Biochemist: A tyrosine on a strand of our target, the phage head-tail joining protein, hydrogen bonds to the backbone of a 70-residue minibinder.

The target sequence is MIANKIKPKVKKVIDKFPTHVDIYRNSRNEFGEPAGEELICSVKGFYHEGNNMISAITKDKGEIKRNKQRFLMVIYDDETIKIKENDYFLLDNKKHRIKDLGNQNRLNIYFDMLLEEC

The starting binder is SDPEMIEVFRQLLEGARGMKIMIRVVMLDYIAEVEDPEVRADYRRRLDRAMRVFEETNGDKDAIMAALRQ

Computed backbone of the complex, before any changes:
């Protein structure tokens, strides 16, 4: 399987530039009320900004704010498969919520997760 | 093999969110394991061409894959 050849190489890149985070999910009781935080997994990932172009569109209003997208790439494995959209982690005193898992073509090599700072 | 090299690159390209450095590093490591030096040189040349197209087209997957298959 080609994935077996690629995954160790991707893991090597993550290991060279690691960011360690604990992924959490808000839990609810049987009445739908907040019941605390559940630790989903602890992961090592590659935190990056991607290659998204920042563009400014000018009208008669002046400069449009630039959007920066942040991503955390993690290896696909028995722990990271537990991660779901809206899970979150804390990095550098900032909360990051996972908006999209990034396993779009089901390659099962890694997730490149789109983040939102909260 | 040639079909394998192309498929490895394609899988990285589909999963990469503009992360050209991840693609380049993984592909160079893959190419380094190819025993035939002339095949390694060919794959390296094709990788370099595909990555130039990636930069020039800002991620046009069809153009990038065409450049790799050339």
């Amino acid at each position: 399987m080609i994935a077996n050849k690629i995954k160790p190489k991707v893991k090597k890149v993550i290991d060279k530039f690691p960011t360690h985070v604990d992924i959490y999910r808000n839990s609810r009781n049987e009445f739908g009320e907040p019941a605390g935080e559940e630790l989903i997994c602890s992961v090592k990932g590659f935190y990056h900004e991607g290659n998204n172009m920042i563009s400014a569109i000018t009208k008669d209003k002046g400069e449009i704010k630039r959007n920066k997208q942040r991503f955390l790439m993690v290896i696909y494995d028995d722990e990271t498969i537990k991660i779901k959209e809206n899970d979150y982690f804390l990095l550098d005193n900032k909360k990051h919520r996972i908006k999209d898992l990034g396993n779009q073509n089901r390659l099962n090599i890694y997730f490149d997760m789109l983040l939102e700072e909260c | 093999s040639d079909p394998e090299m192309i498929e490895v690159f394609r899988q990285l390209l589909e999963g990469a969110r503009g992360m050209k450095i991840m693609i380049r590093v993984v592909m160079l490591d893959y190419i380094a394991e190819v025993e035939d030096p002339e095949v390694r040189a060919d794959y390296r040349r094709r990788l370099d061409r595909a990555m130039r197209v990636f930069e020039e087209t800002n991620g046009d997957k069809d153009a990038i894959m065409a450049a790799l298959r050339q």

Structural biologist: All structures and binding effects here are computed, not measured. Each variant is built on and compared with the current lead, initially the starting binder.

Biochemist: What comes of changing the binder's D to A at position 29 and Y to H at position 30?

Structural biologist: Predicted affinity is lower. Both original residues, on helix 2, lie against target K9, and D29 forms salt bridges with target K9 and K12. The variant cannot be placed reliably, so lost charge pairing is only a possible cause.

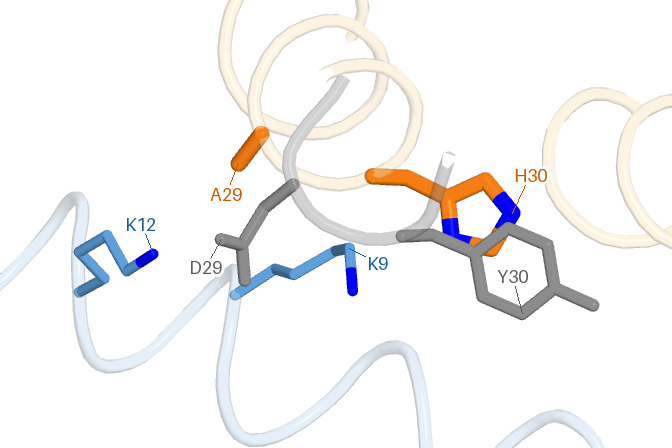
D to A at position 29 and Y to H at position 30, with old side chains gray, new ones orange and target K9 and K12 blue. These views use one predicted model apiece and draw its polar contacts as dashes; a bond that most other predictions lack is treated as absent in the text.

Biochemist: And E to Q at position 4 with G to S at position 15?

Structural biologist: Predicted affinity drops. On helix 1, E4 pairs with target K5, while G15 grazes target Y110. Neutralizing the acid may hurt, but the new geometry is uncertain and neither substitution is isolated.

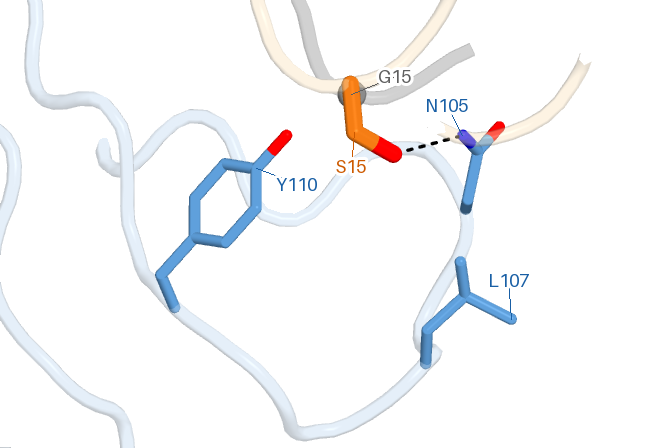
G to S at position 15, near target N105, L107 and Y110.

Biochemist: What about D to N at position 29 alone?

Structural biologist: It lowers predicted affinity. No dependable pose emerges, but asparagine keeps aspartate's size without its charge, suggesting that target K9 and K12 favor an acid here.

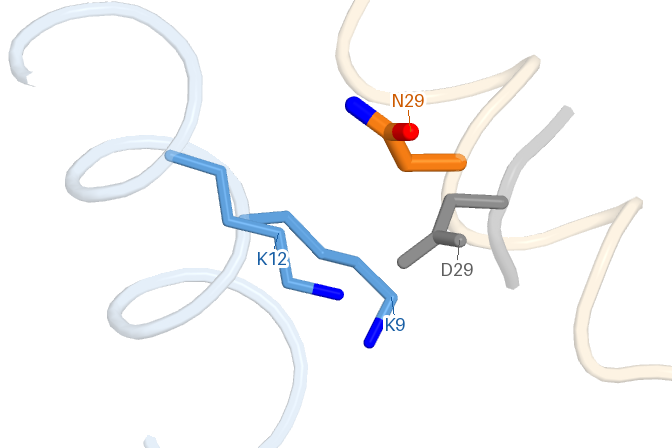
D to N at position 29, beside target K9 and K12.

Biochemist: G to K at position 18, plus K to V at position 20?

Structural biologist: Predicted affinity falls. The binder's loop residue G18 hydrogen bonds through its backbone to target N51, which K20 on helix 2 also touches. The loop may need glycine's flexibility, though this pair yields no trustworthy model to check.

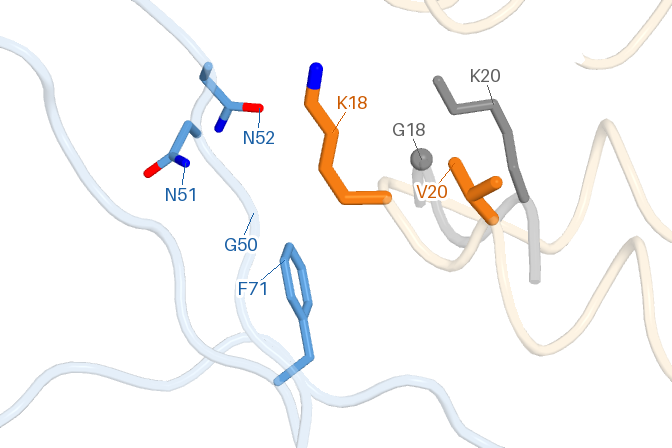
G to K at position 18 and K to V at position 20, around target N51.

Biochemist: How about E to N at position 7 with M to Q at position 22?

Structural biologist: The pair has lower predicted affinity. Binder E7 touches target I2, and M22 on helix 2 nestles among target V13, F46 and M73. A polar amide plausibly suits that greasy patch poorly, although the variant's contacts are unresolved.

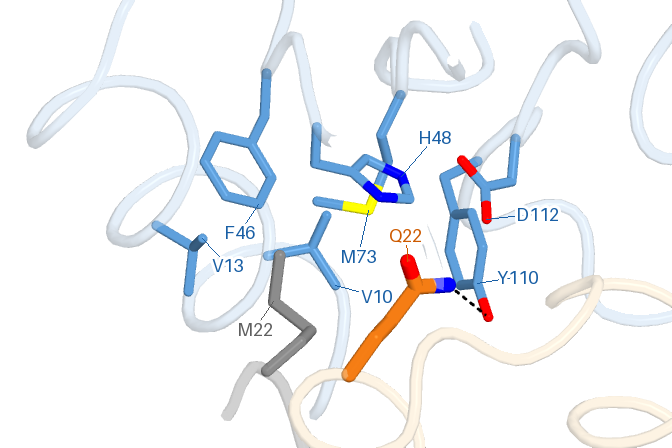
M to Q at position 22, among target V13, F46 and M73.

Biochemist: E to W at position 4?

Structural biologist: Predicted affinity is lower. Tryptophan's placement is unclear, but its bulky, neutral ring cannot replace the salt bridge to target K5.

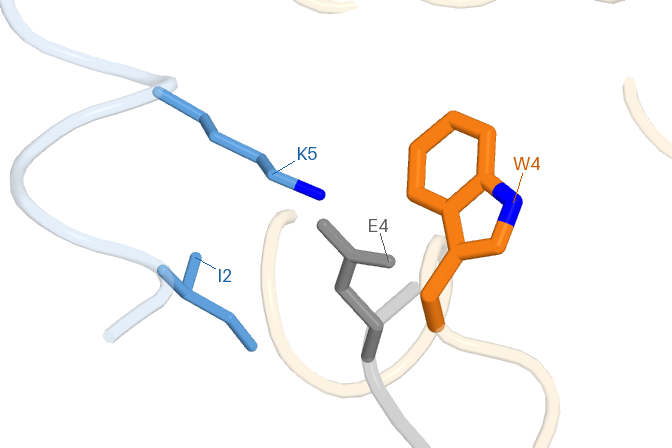
E to W at position 4, beside target I2 and K5.

Biochemist: And E to N at position 4 with Y to R at position 30?

Structural biologist: Again predicted affinity is lower. The acid facing target K5 disappears, and a positive charge replaces the ring against target K9. Either could hurt, and no reliable structure separates them.

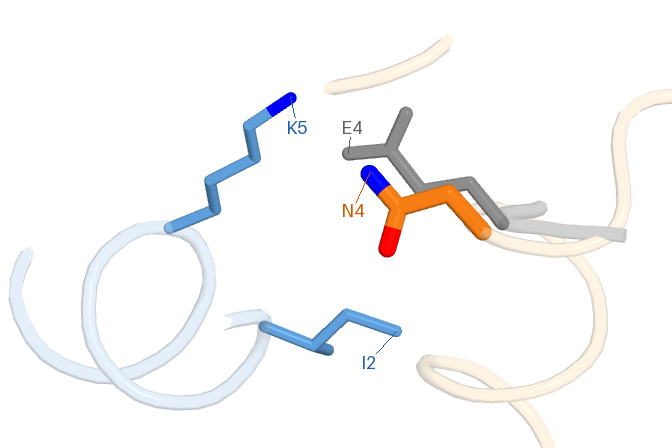
E to N at position 4, overlaid on the earlier pose near target I2 and K5.

Biochemist: What does L to R at position 12 do?

Structural biologist: It reduces predicted affinity. L12 on helix 1 only brushes target I6 and Y110. A charge may be unwelcome in those nonpolar surroundings, but without a credible pose the contacts explain little.

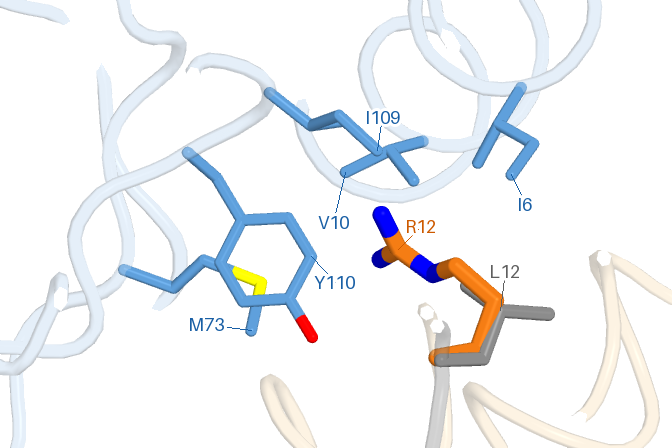
L to R at position 12, overlaid on the earlier pose near target I6, V10 and Y110.

Biochemist: A to E at position 16, together with M to Q at position 19?

Structural biologist: Predicted affinity declines. In the binder's loop, the A16 backbone bonds to target Y110, and M19 rests on target F46, H48 and M73. Added polarity or crowding might be responsible, but the resulting arrangement is unknown.

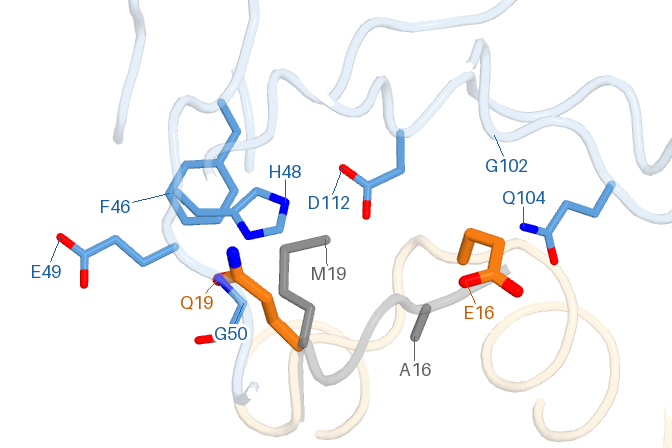
A to E at position 16 and M to Q at position 19, overlaid on the earlier pose near target F46, H48 and D112.

Biochemist: What about R to N at position 17 with M to A at position 19?

Structural biologist: Predicted affinity is higher, and this becomes the current lead. Like arginine, N17 contacts target F71 and D112 and bonds to the D112 backbone. It gives up a salt bridge to target D100 but adds a hydrogen bond to the D112 side chain. A19 touches only target H48, while target N51 loses its contact with binder K20 and one bond to G18. Shorter side chains may seat the loop better, but neither substitution can take sole credit.

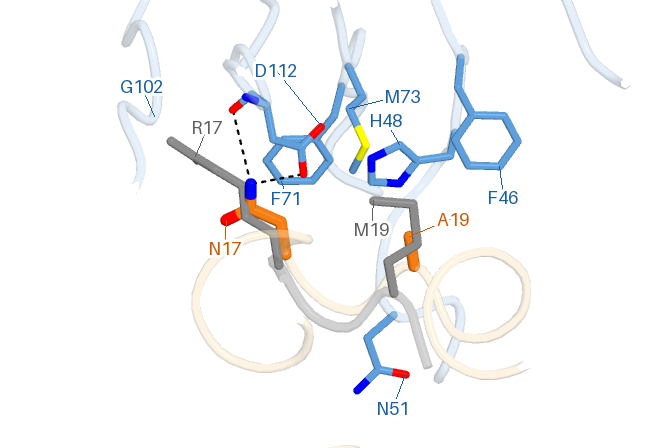
R to N at position 17 and M to A at position 19, near target H48, F71 and D112.

Biochemist: G to L at position 59?

Structural biologist: Predicted affinity is essentially unchanged, so the current lead stays. Either residue in this binder loop merely skims target N51.

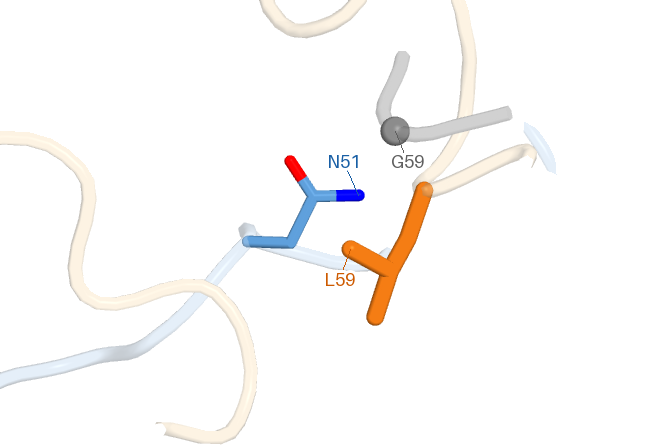
G to L at position 59, near target N51.

Biochemist: M to W at position 22 and V to L at position 26?

Structural biologist: Predicted affinity is far lower. In the current lead, M22 fits among target V10, V13, F46 and M73, and V26 meets target K9 and V10. Enlarging both may overfill this face of helix 2, though no convincing pose shows it.

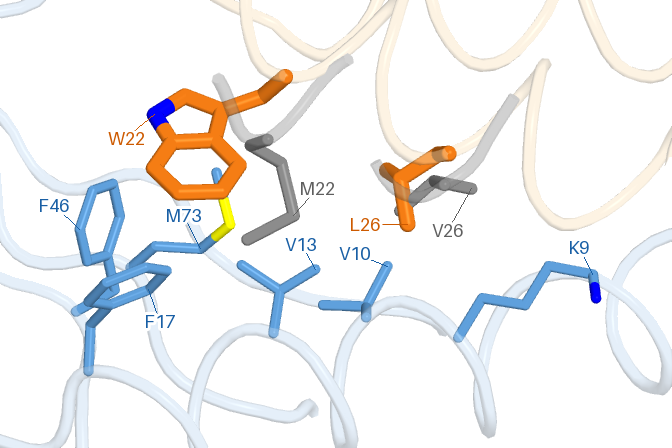
M to W at position 22 and V to L at position 26, facing target K9, V10, V13 and F46.

Biochemist: And L to W at position 12 with A to L at position 19?

Structural biologist: Predicted affinity falls steeply. Binder L12 lightly touches target I6, V10 and Y110, and A19 sits against target H48. Extra bulk at either site could obstruct docking, but the variant's placement is undetermined.

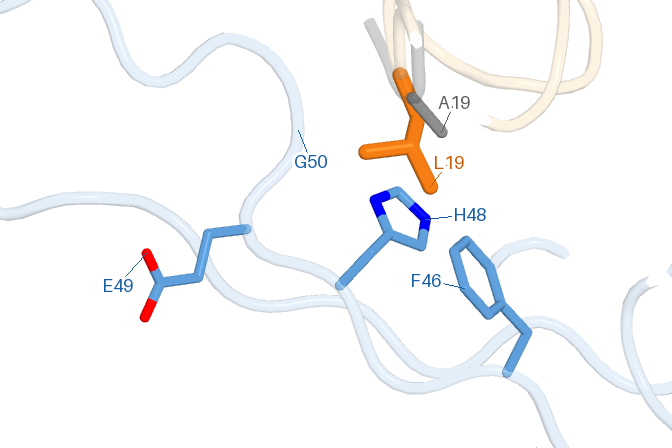
A to L at position 19, overlaid on the earlier pose near target F46 and H48.

Biochemist: What of A to I at position 19 by itself?

Structural biologist: Predicted affinity is lower. Isoleucine reaches target F46 as well as H48, but binder N17 loses its bond to the target D112 backbone. A larger side chain seems to gain contact at the expense of the loop's fit.

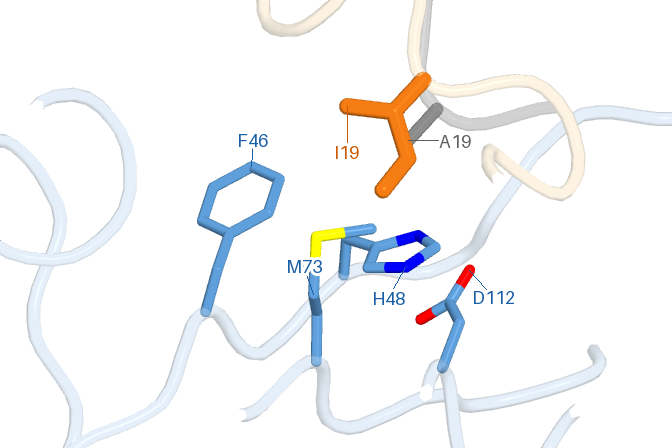
A to I at position 19, near target F46, H48 and D112.

Biochemist: Q to I at position 11?

Structural biologist: Predicted affinity rises, and I11 joins the current lead. This helix 1 position touches target I6 and L107 before and after. A hydrocarbon side chain probably matches those nonpolar partners better than an amide does.

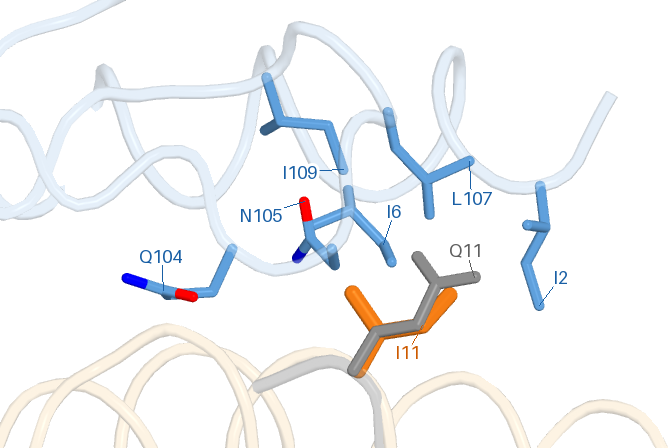
Q to I at position 11, beside target I6 and L107.

Biochemist: How about E to D at position 4 with G to T at position 15?

Structural biologist: Predicted affinity is about the same, and neither is kept. D4 retains the salt bridge to target K5, consistent with charge mattering there. Where the G15 backbone bonds to target Y110, threonine also bonds to it and lies against both it and target N103. Binder A16 loses its own bond to Y110, however, so gains and losses may cancel.

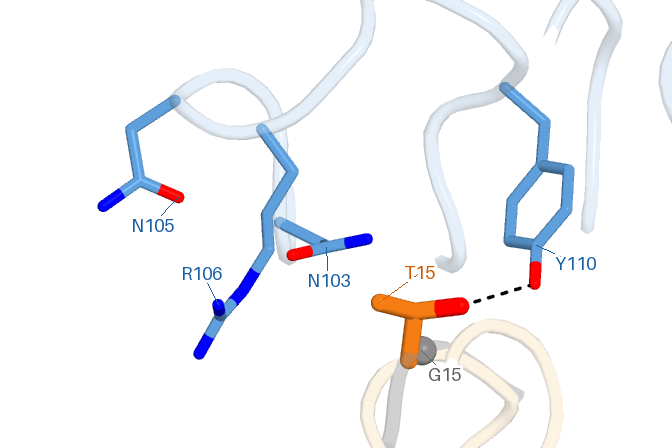
G to T at position 15, near target N103 and Y110.

Biochemist: I to L at position 21, plus V to N at position 25?

Structural biologist: Predicted affinity is higher, and both enter the current lead. On helix 2, I21 has no consistent partner, whereas leucine reaches target F17 and F46. N25 touches target V13, as valine does. The new packing on aromatic rings may explain the gain, though it is not isolated. Meanwhile binder E4 loses contact with target I2, and N17 its bond to the target D112 backbone.

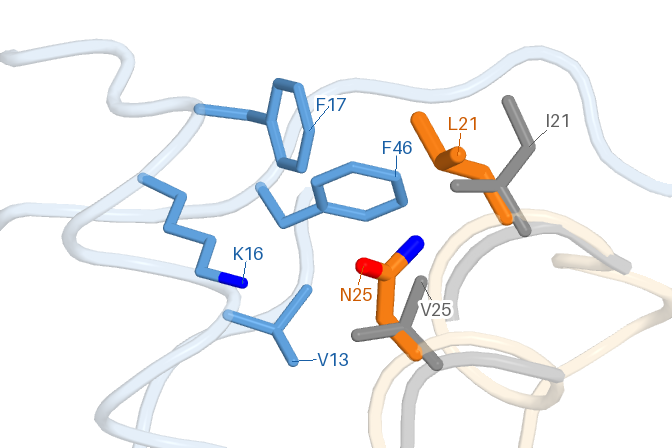
I to L at position 21 and V to N at position 25, facing target V13, F17 and F46.

Biochemist: And A to R at position 16?

Structural biologist: Predicted affinity is much lower. Arginine contacts target F71, forms a salt bridge with target D100 and bonds to the target D112 backbone, while binder E4 regains target I2. But binder positions 15 and 16 both lose their backbone bonds to target Y110, and N17 loses its hold on D112. The arginine apparently displaces a network worth more than its own contacts.

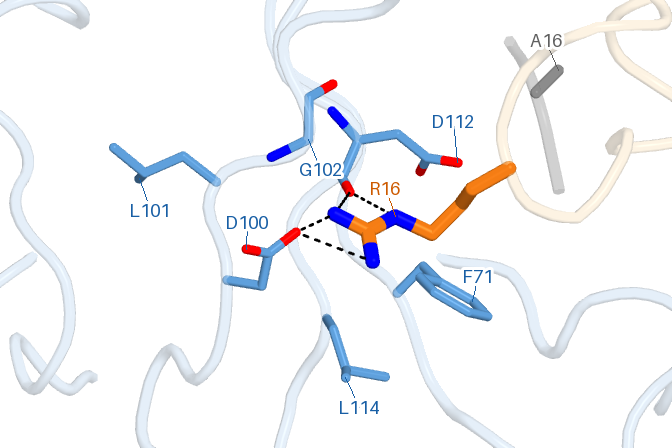
A to R at position 16, with the old binder overlaid on the new pose near target F71, D100 and D112.

Biochemist: Which design ranks highest overall?

Structural biologist: The one carrying I11, N17, A19, L21 and N25, with a confidently modelled interface and far higher predicted affinity than the start.

Its sequence is SDPEMIEVFRILLEGANGAKLMIRNVMLDYIAEVEDPEVRADYRRRLDRAMRVFEETNGDKDAIMAALRQ

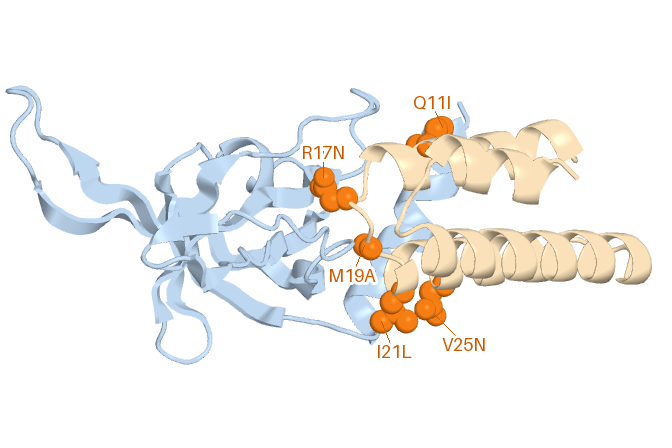
The final complex, with the target pale blue, the binder pale orange and side chains that differ from the start as orange spheres.

Biochemist: What does this target want from a binder?

Structural biologist: The predictions favor nonpolar packing flanked by acids. Binder I11 covers target I6 and L107, while L21, M22 and V26 cover the patch around target V10, V13, F17 and F46. Acids at binder positions 4 and 29 pair with target K5, K9 and K12. Between the first two helices, the models prefer a compact loop, with G15 and A16 offering their backbones to target Y110, N17 bonding to target D112 and a small residue at 19. They disfavor neutralizing those acids, arginine at 12 or 16, and bulk at 19. On evidence from paired substitutions only, they also disfavor a polar or oversized residue at 22.